The target is acyl-coenzyme A thioesterase THEM4 from Myxococcota. Its binding site is a surface of β-strands bordered by loops and a helix, with both hydrophobic and charged side chains.

Target sequence: MADLEPNPFGPDQPCFGCNPDHPIGFHLRFVREGDEVVTRFTPGEQYQGPPGIMHGGLVTTLADEVAAWAVIGLLDRFGFTASLQVRLHGPVRIGVEVEGRGSITRHTSRVAHVAVRLAQGGVDTLSGEFVFAILDQAGAERLLGGPLPEAWRRFSRPPT

The starting binder, a helical minibinder of 85 residues: HVHLSEITILLIVGEAIELYKELNLTLGELREAVTELLMKYAMLSRRTARRYAKEVAQIIYDAMRKYDDEDDAFKEIMRRVMKIF

Predicted starting complex, target first:
Amino acid sequence: MADLEPNPFGPDQPCFGCNPDHPIGFHLRFVREGDEVVTRFTPGEQYQGPPGIMHGGLVTTLADEVAAWAVIGLLDRFGFTASLQVRLHGPVRIGVEVEGRGSITRHTSRVAHVAVRLAQGGVDTLSGEFVFAILDQAGAERLLGGPLPEAWRRFSRPPT
Amino acid sequence: HVHLSEITILLIVGEAIELYKELNLTLGELREAVTELLMKYAMLSRRTARRYAKEVAQIIYDAMRKYDDEDDAFKEIMRRVMKIF
Repeated sequence: MADLEPNPFGPDQPCFGCNPDHPIGFHLRFVREGDEVVTRFTPGEQYQGPPGIMHGGLVTTLADEVAAWAVIGLLDRFGFTASLQVRLHGPVRIGVEVEGRGSITRHTSRVAHVAVRLAQGGVDTLSGEFVFAILDQAGAERLLGGPLPEAWRRFSRPPT
Repeated sequence: HVHLSEITILLIVGEAIELYKELNLTLGELREAVTELLMKYAMLSRRTARRYAKEVAQIIYDAMRKYDDEDDAFKEIMRRVMKIF
């Protein structure tokens, strides 16, 4: 088990999921456990959909961040979400810790498939498959519409 | 005329290249693989996907056989396929 570097894209990155200073975000931190990335998150009341239940779209946002961190933490690459499919197996309860796990099911130098599972109290609440486009420097600069920040170069290096 | 984002094209091309390499696909087999990828990721009907797959698979097949460096092949494939969509 090893803590993953928080905020690897630099202090100015506006990530809703993992920026520790985001005004309304999840502030997620990740550890690596073997071939998985793991996070733990207790959803606050501000994330409700139905009373006492986390909004399903925000559950999906949590899952997408877990998946993105599998690409970052396990492949050391930047990935853009190109496709996702989730199954919501049951409600995610406000105030109860969610465990999120992501693993690479297959990848190339340009595409990564990530399996995500979310659970509360050992009971699965979401399973999903996320597909990422892995960007090199030119692709990342086209996406951002400008020069790539220094912190991003590590994650946008040419495929090997 | 179908318009696809660069990200969708990258996903389809990246997957197609990998299938071509792993399974040692013929051109005909690559056409079928690209058809399925277009249906899955671009949400095209089979008829429309098959039509575009003819050209897309040919571009991939030719570039992967022309270039020794896969990155050079990928760049050429992306350049040409993005003009289609």

At the start, the binder's first helix lies across target F80, A82, V111, V131 and A133 and forms salt bridges with target R106 and R142. Its second helix meets target S83, and its fourth meets target R110. Every structure and outcome here is computed, with no binding measured. Substitutions are always in the binder, and each design is built from and compared with the template, the best design so far.

How does E18Y + F74D compare with the starting binder?

Prediction: The pair is predicted to impair binding. In the template, binder E18 rests against target T108, and binder F74 against target R110. The new design cannot be placed reliably on the target. Losing an aromatic ring beside the arginine may matter, as may the added bulk at position 18, but the two effects cannot be separated.

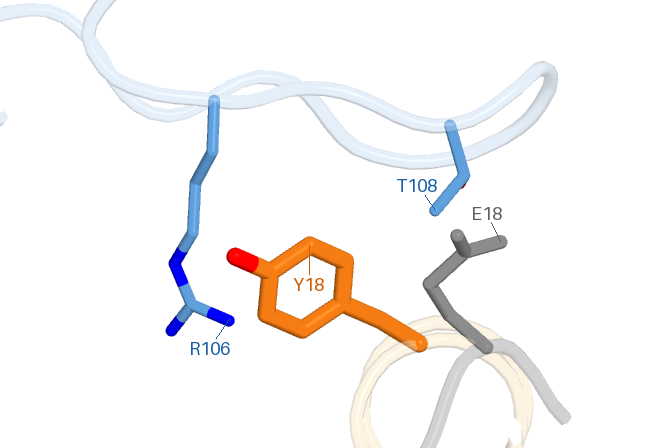
E18Y is shown near target R106 and T108, with the old side chain in gray, the new one in orange and target residues in blue. Dashes in these pictures mark polar contacts in a single prediction; some don't hold up in repeat predictions, and the text doesn't count them.

What does E6Q + I7K do?

Prediction: These substitutions are predicted to impair binding. Binder E6 forms a salt bridge with target R142, while binder I7 sits against target F80 and A82. Glutamine removes the negative charge, and lysine brings a positive one to a hydrophobic patch. Either could be costly, though no dependable arrangement of the complex emerges to show which.

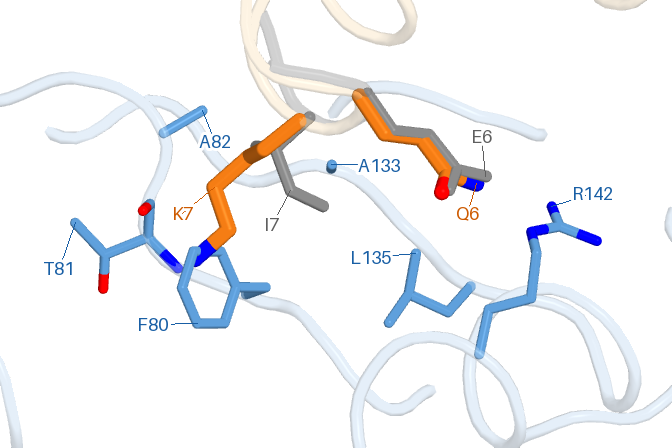
E6Q + I7K is overlaid on the template's pose, near target F80, A82 and R142.

What is the effect of L11V?

Prediction: It is predicted to improve binding greatly. Binder L11 contacts target V111 and V131, whereas valine contacts target V131 and A133. Binder Y41, on the second helix, now also reaches target V131. The shorter side chain, still hydrophobic, probably lets the binder settle more snugly against the strands. L11V is carried forward in the new template.

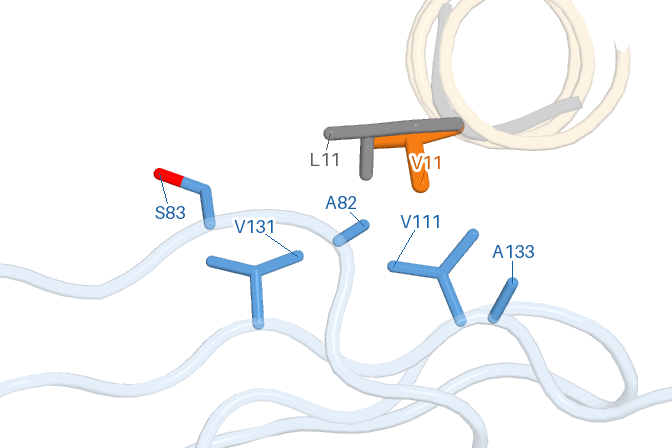
L11V is shown with target A82, S83, V111, V131 and A133.

How does L10N fare?

Prediction: This substitution is predicted to improve binding. Leucine lies against target R110 and A133. Asparagine keeps the A133 contact, adds target L135 and forms a hydrogen bond to the backbone of R110. Binder V11 also gains contact with target V111, and binder E70 now nestles against R110. A polar side chain seems to suit this spot when it can reach a backbone partner. L10N joins L11V in the template.

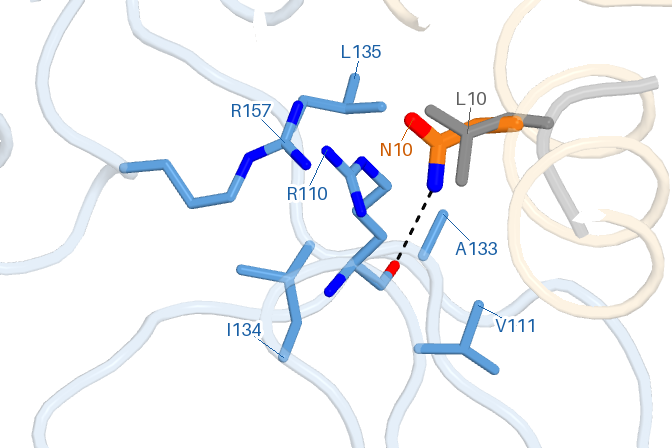
L10N is shown among target R110, V111, A133 and L135.

What happens with I7Y + V11K?

Prediction: Together they are predicted to impair binding severely. In the template, binder I7 lies against target F80, A82 and L143, and binder V11 against target A82, V111, V131 and A133. The design has no trustworthy placement. A bulkier ring may crowd the first patch, and burying lysine's charge in the second is likely to be expensive, but neither change is made alone.

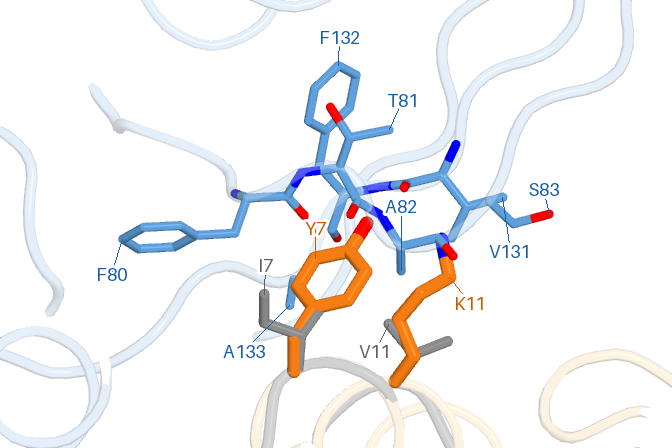
I7Y + V11K is overlaid on the template's pose, near target F80, A82, V131 and A133.

How does E6W + N10E compare with the template?

Prediction: The combination is predicted to impair binding greatly. Tryptophan spreads over target L135, G139, R142 and L143, but gives up the salt bridge to R142. Glutamate at position 10 loses the backbone hydrogen bond and only grazes target L135 and R157. Binder V11 also loses its packing against target V131, as does binder E70 against target R110. The surface that tryptophan covers apparently cannot make up for these combined losses.

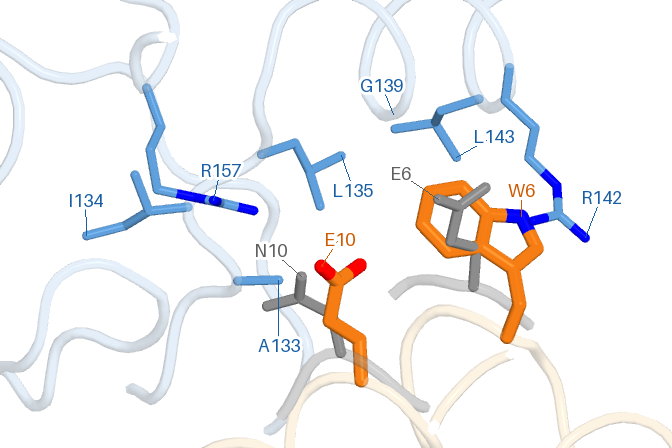
E6W + N10E is shown with target L135, G139, R142, L143 and R157.

What follows from V11S?

Prediction: Serine here is predicted to impair binding sharply. Valine sits among target A82, V111, V131 and A133, and with serine the binder finds no reliable position. A small hydroxyl-bearing side chain probably underfills this hydrophobic patch and is costly to strip of water. Taken with the leucine result, this suggests that both size and hydrophobicity count.

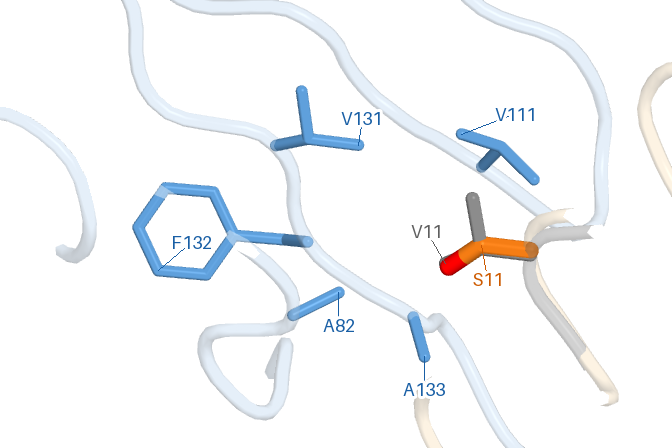
V11S is shown with target A82, V111, V131 and A133.

What does I17V + E18H do?

Prediction: The pair is predicted to improve binding. Binder I17 has no consistent contact with the target, and valine only brushes target R110. Histidine at position 18 rests against target T108, as glutamate does. These small differences do not explain the gain, and neither substitution can take the credit alone. Both enter the template, alongside L10N and L11V.

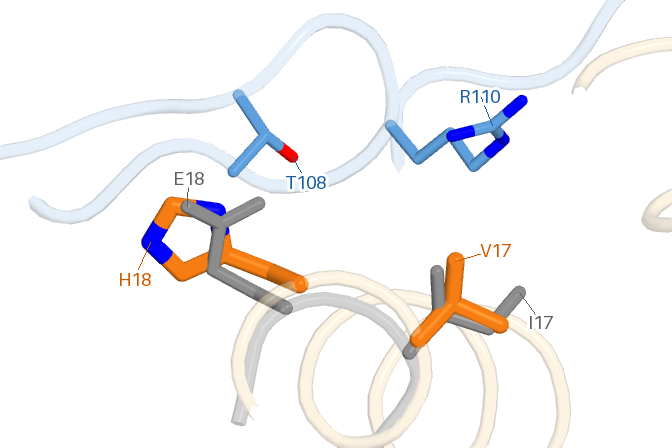
I17V + E18H is shown beside target T108 and R110.

How does G14D fare?

Prediction: It is predicted to impair binding. Glycine makes only glancing contact with target R110 and V111. Aspartate presses against both and against target T108, forming a hydrogen bond to T108 and a salt bridge with R110, while binder I7 gains target A133. However, binder E15 loses contact with target V111, and binder H18 with T108. The new side chain may disturb the seating of the helix, so added interactions need not mean a better fit.

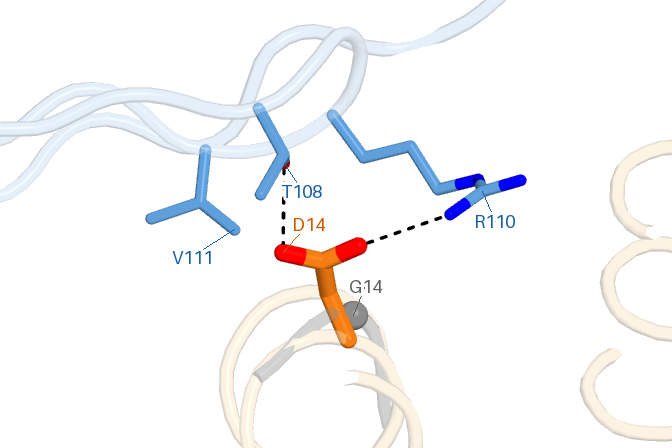
G14D is shown with target T108, R110 and V111.

What is the effect of H18N?

Prediction: Binding is predicted to stay about the same. Asparagine lies against target T108 just as histidine does, which suggests that this contact does not require a ring. The template keeps H18.

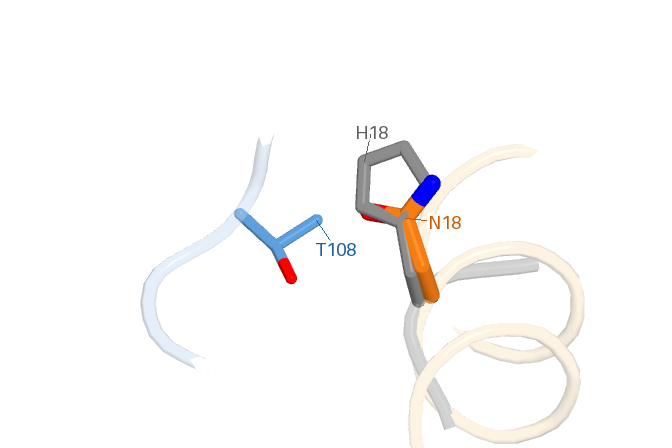
H18N is shown beside target T108.

What happens with E15M?

Prediction: Methionine is predicted to impair binding greatly. Binder E15 forms a salt bridge with target R106 and a hydrogen bond to target H113, and leans on target V111. Methionine retains only the V111 contact. The value of this position therefore seems to lie largely in the carboxylate and its polar partners.

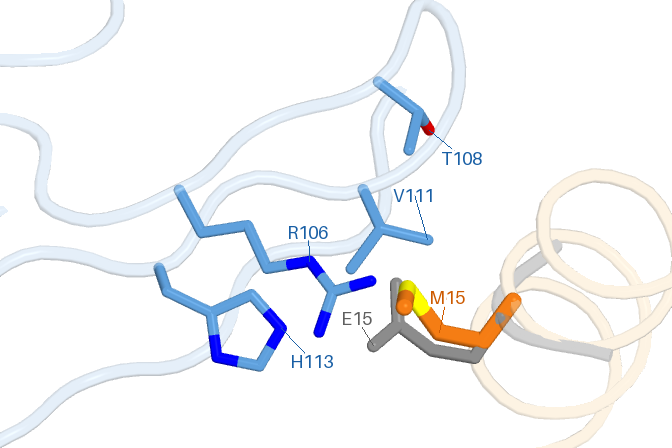
E15M is shown with target R106, T108, V111 and H113.

How does N10S compare with the template?

Prediction: The change is predicted to impair binding. Serine lacks asparagine's hydrogen bond to the backbone of target R110 and merely skims target V111, A133 and L135. Binder V11 trades target V111 for target A82, and binder E70 loses both its packing and its salt bridge with R110. Serine is polar too, but is probably too short for the role.

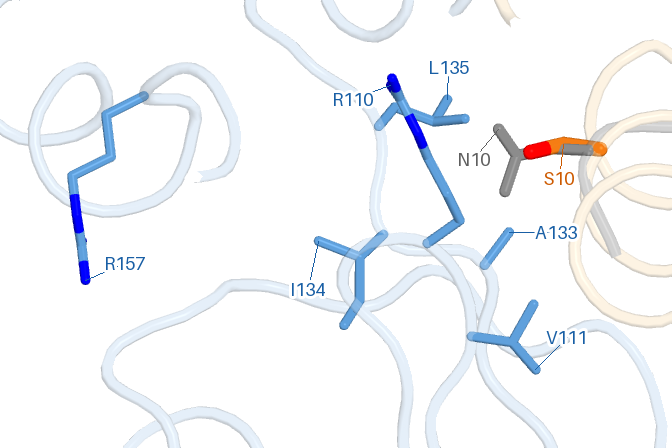
N10S is shown among target R110, V111, A133 and L135.

What follows from N10Y + H18N?

Prediction: This design is predicted to leave binding essentially unchanged. Tyrosine lies along target R110, A133, I134 and L135, and its hydrogen bond goes to the backbone of I134 instead of R110. Binder N18 keeps the contact with target T108. Elsewhere, binder I7 gains target A133 and binder D71 forms a salt bridge with target R157, while packing is lost between binder V11 and target V111 and between binder E70 and R110. Gains and losses may roughly cancel, and the template stays as it is.

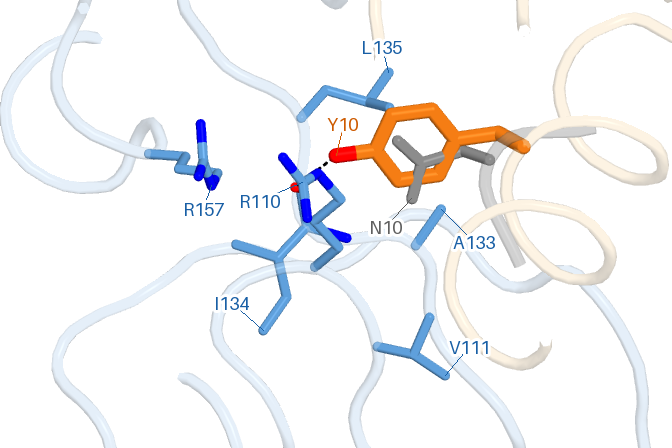
The N10Y substitution of this pair is shown with target R110, A133, I134, L135 and R157.

What does E70A do?

Prediction: Little change in binding is predicted. Binder E70, on the fourth helix, lies against target R110 and forms a salt bridge with it, whereas alanine makes no lasting contact. That bridge appears dispensable, perhaps because binder D71 pairs with the same arginine. The template retains E70.

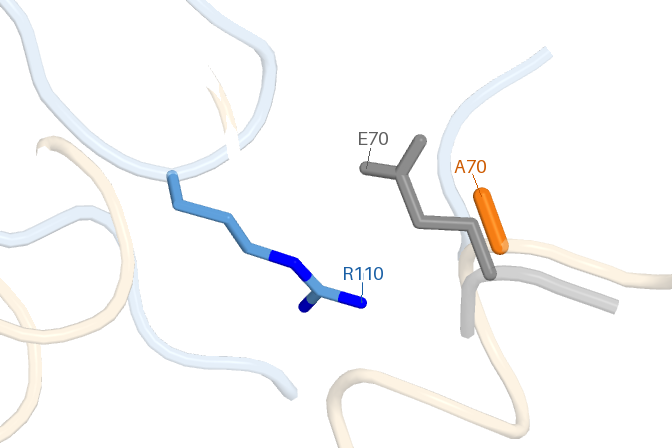
E70A is shown beside target R110.

How does N10Y fare on its own?

Prediction: Alone, it is predicted to impair binding. Tyrosine again swaps the backbone hydrogen bond from target R110 to target I134. Binder I7 gains target A133 but loses target F80, and binder E70 loses its packing against R110. The design that also carries H18N keeps the F80 contact and adds a salt bridge to target R157. That may account for the difference, although the contacts do not show how position 18 would cause it.

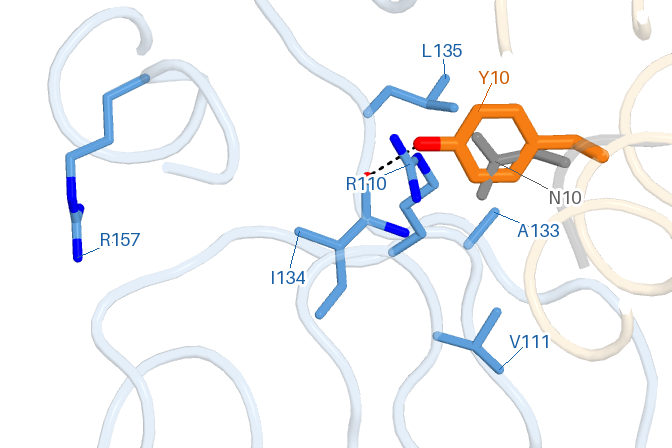
N10Y is shown among target R110, V111, A133, I134 and L135.

What is the effect of K75N?

Prediction: It is predicted to make no appreciable difference to binding. Binder K75 only brushes target D136 and T160, and asparagine keeps a faint contact with D136. This fits a position at the rim that contributes little. The substitution is not carried forward.

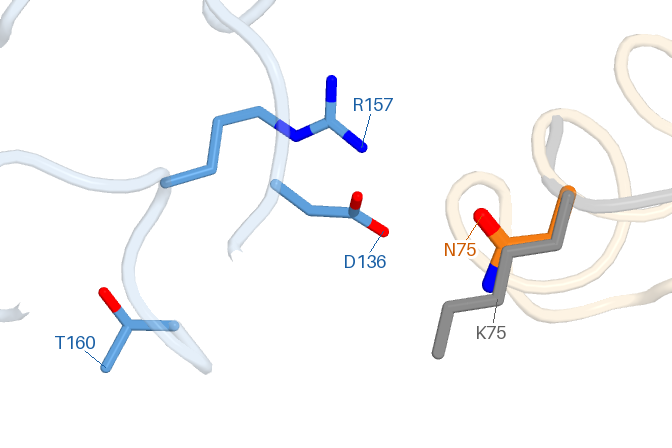
K75N is shown near target D136, R157 and T160.

What happens with E15D + E70I?

Prediction: These substitutions are predicted to impair binding. Aspartate preserves the salt bridge with target R106 and the hydrogen bond to target H113, but loses contact with target V111. Isoleucine gives up the salt bridge with target R110 and hardly reaches it. Since E70A is tolerated, the shorter side chain at position 15 is a plausible cause, though an effect of isoleucine cannot be excluded.

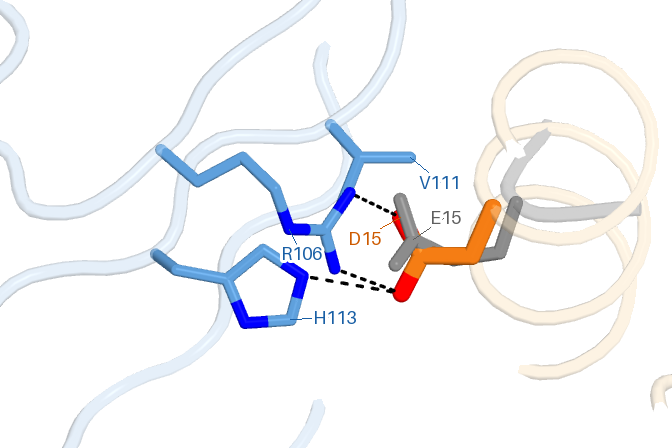
E15D is shown with target R106, V111 and H113.

The best design overall carries L10N + L11V + I17V + E18H. Together these are predicted to improve binding greatly over the start, and the interface is modelled with confidence.

Final sequence: HVHLSEITINVIVGEAVHLYKELNLTLGELREAVTELLMKYAMLSRRTARRYAKEVAQIIYDAMRKYDDEDDAFKEIMRRVMKIF

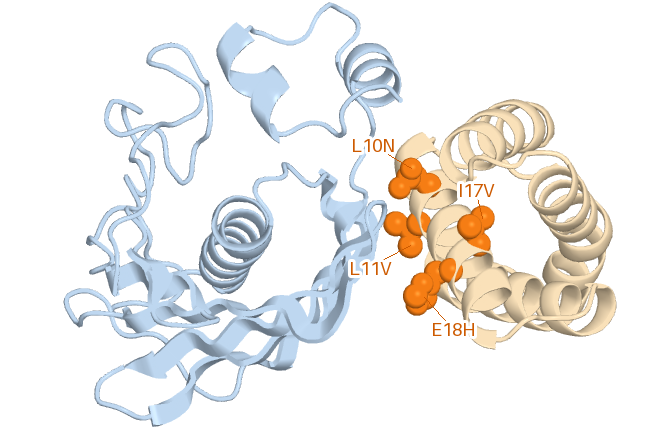
The whole final complex is shown with the target in pale blue, the binder in pale orange and the side chains that differ from the start as orange spheres.

Against this target, the predictions favor a binder whose first helix carries most of the interface, with closely fitting hydrophobic side chains at its centre. Binder I7 covers target F80, A82 and L143, and valine at position 11 suits target V111, V131 and A133 far better than leucine or serine does. Around that centre, they favor asparagine at position 10, reaching the backbone of target R110, and glutamate at position 15, engaging target R106, V111 and H113. Glycine is preferred to aspartate at position 14, and binder V17 and H18 are favored as a pair, with asparagine about as good at position 18.

The best design also keeps binder E6 paired with target R142, binder Y41 against target S83 and V131, and binder D71 and F74 at target R110, although none of these is varied alone. Binder positions 70 and 75 tolerate alanine and asparagine, respectively. The predictions argue against polar or charged side chains in the hydrophobic centre, against removing the carboxylate at position 15, and against larger side chains that gain contacts of their own while displacing those of their neighbours.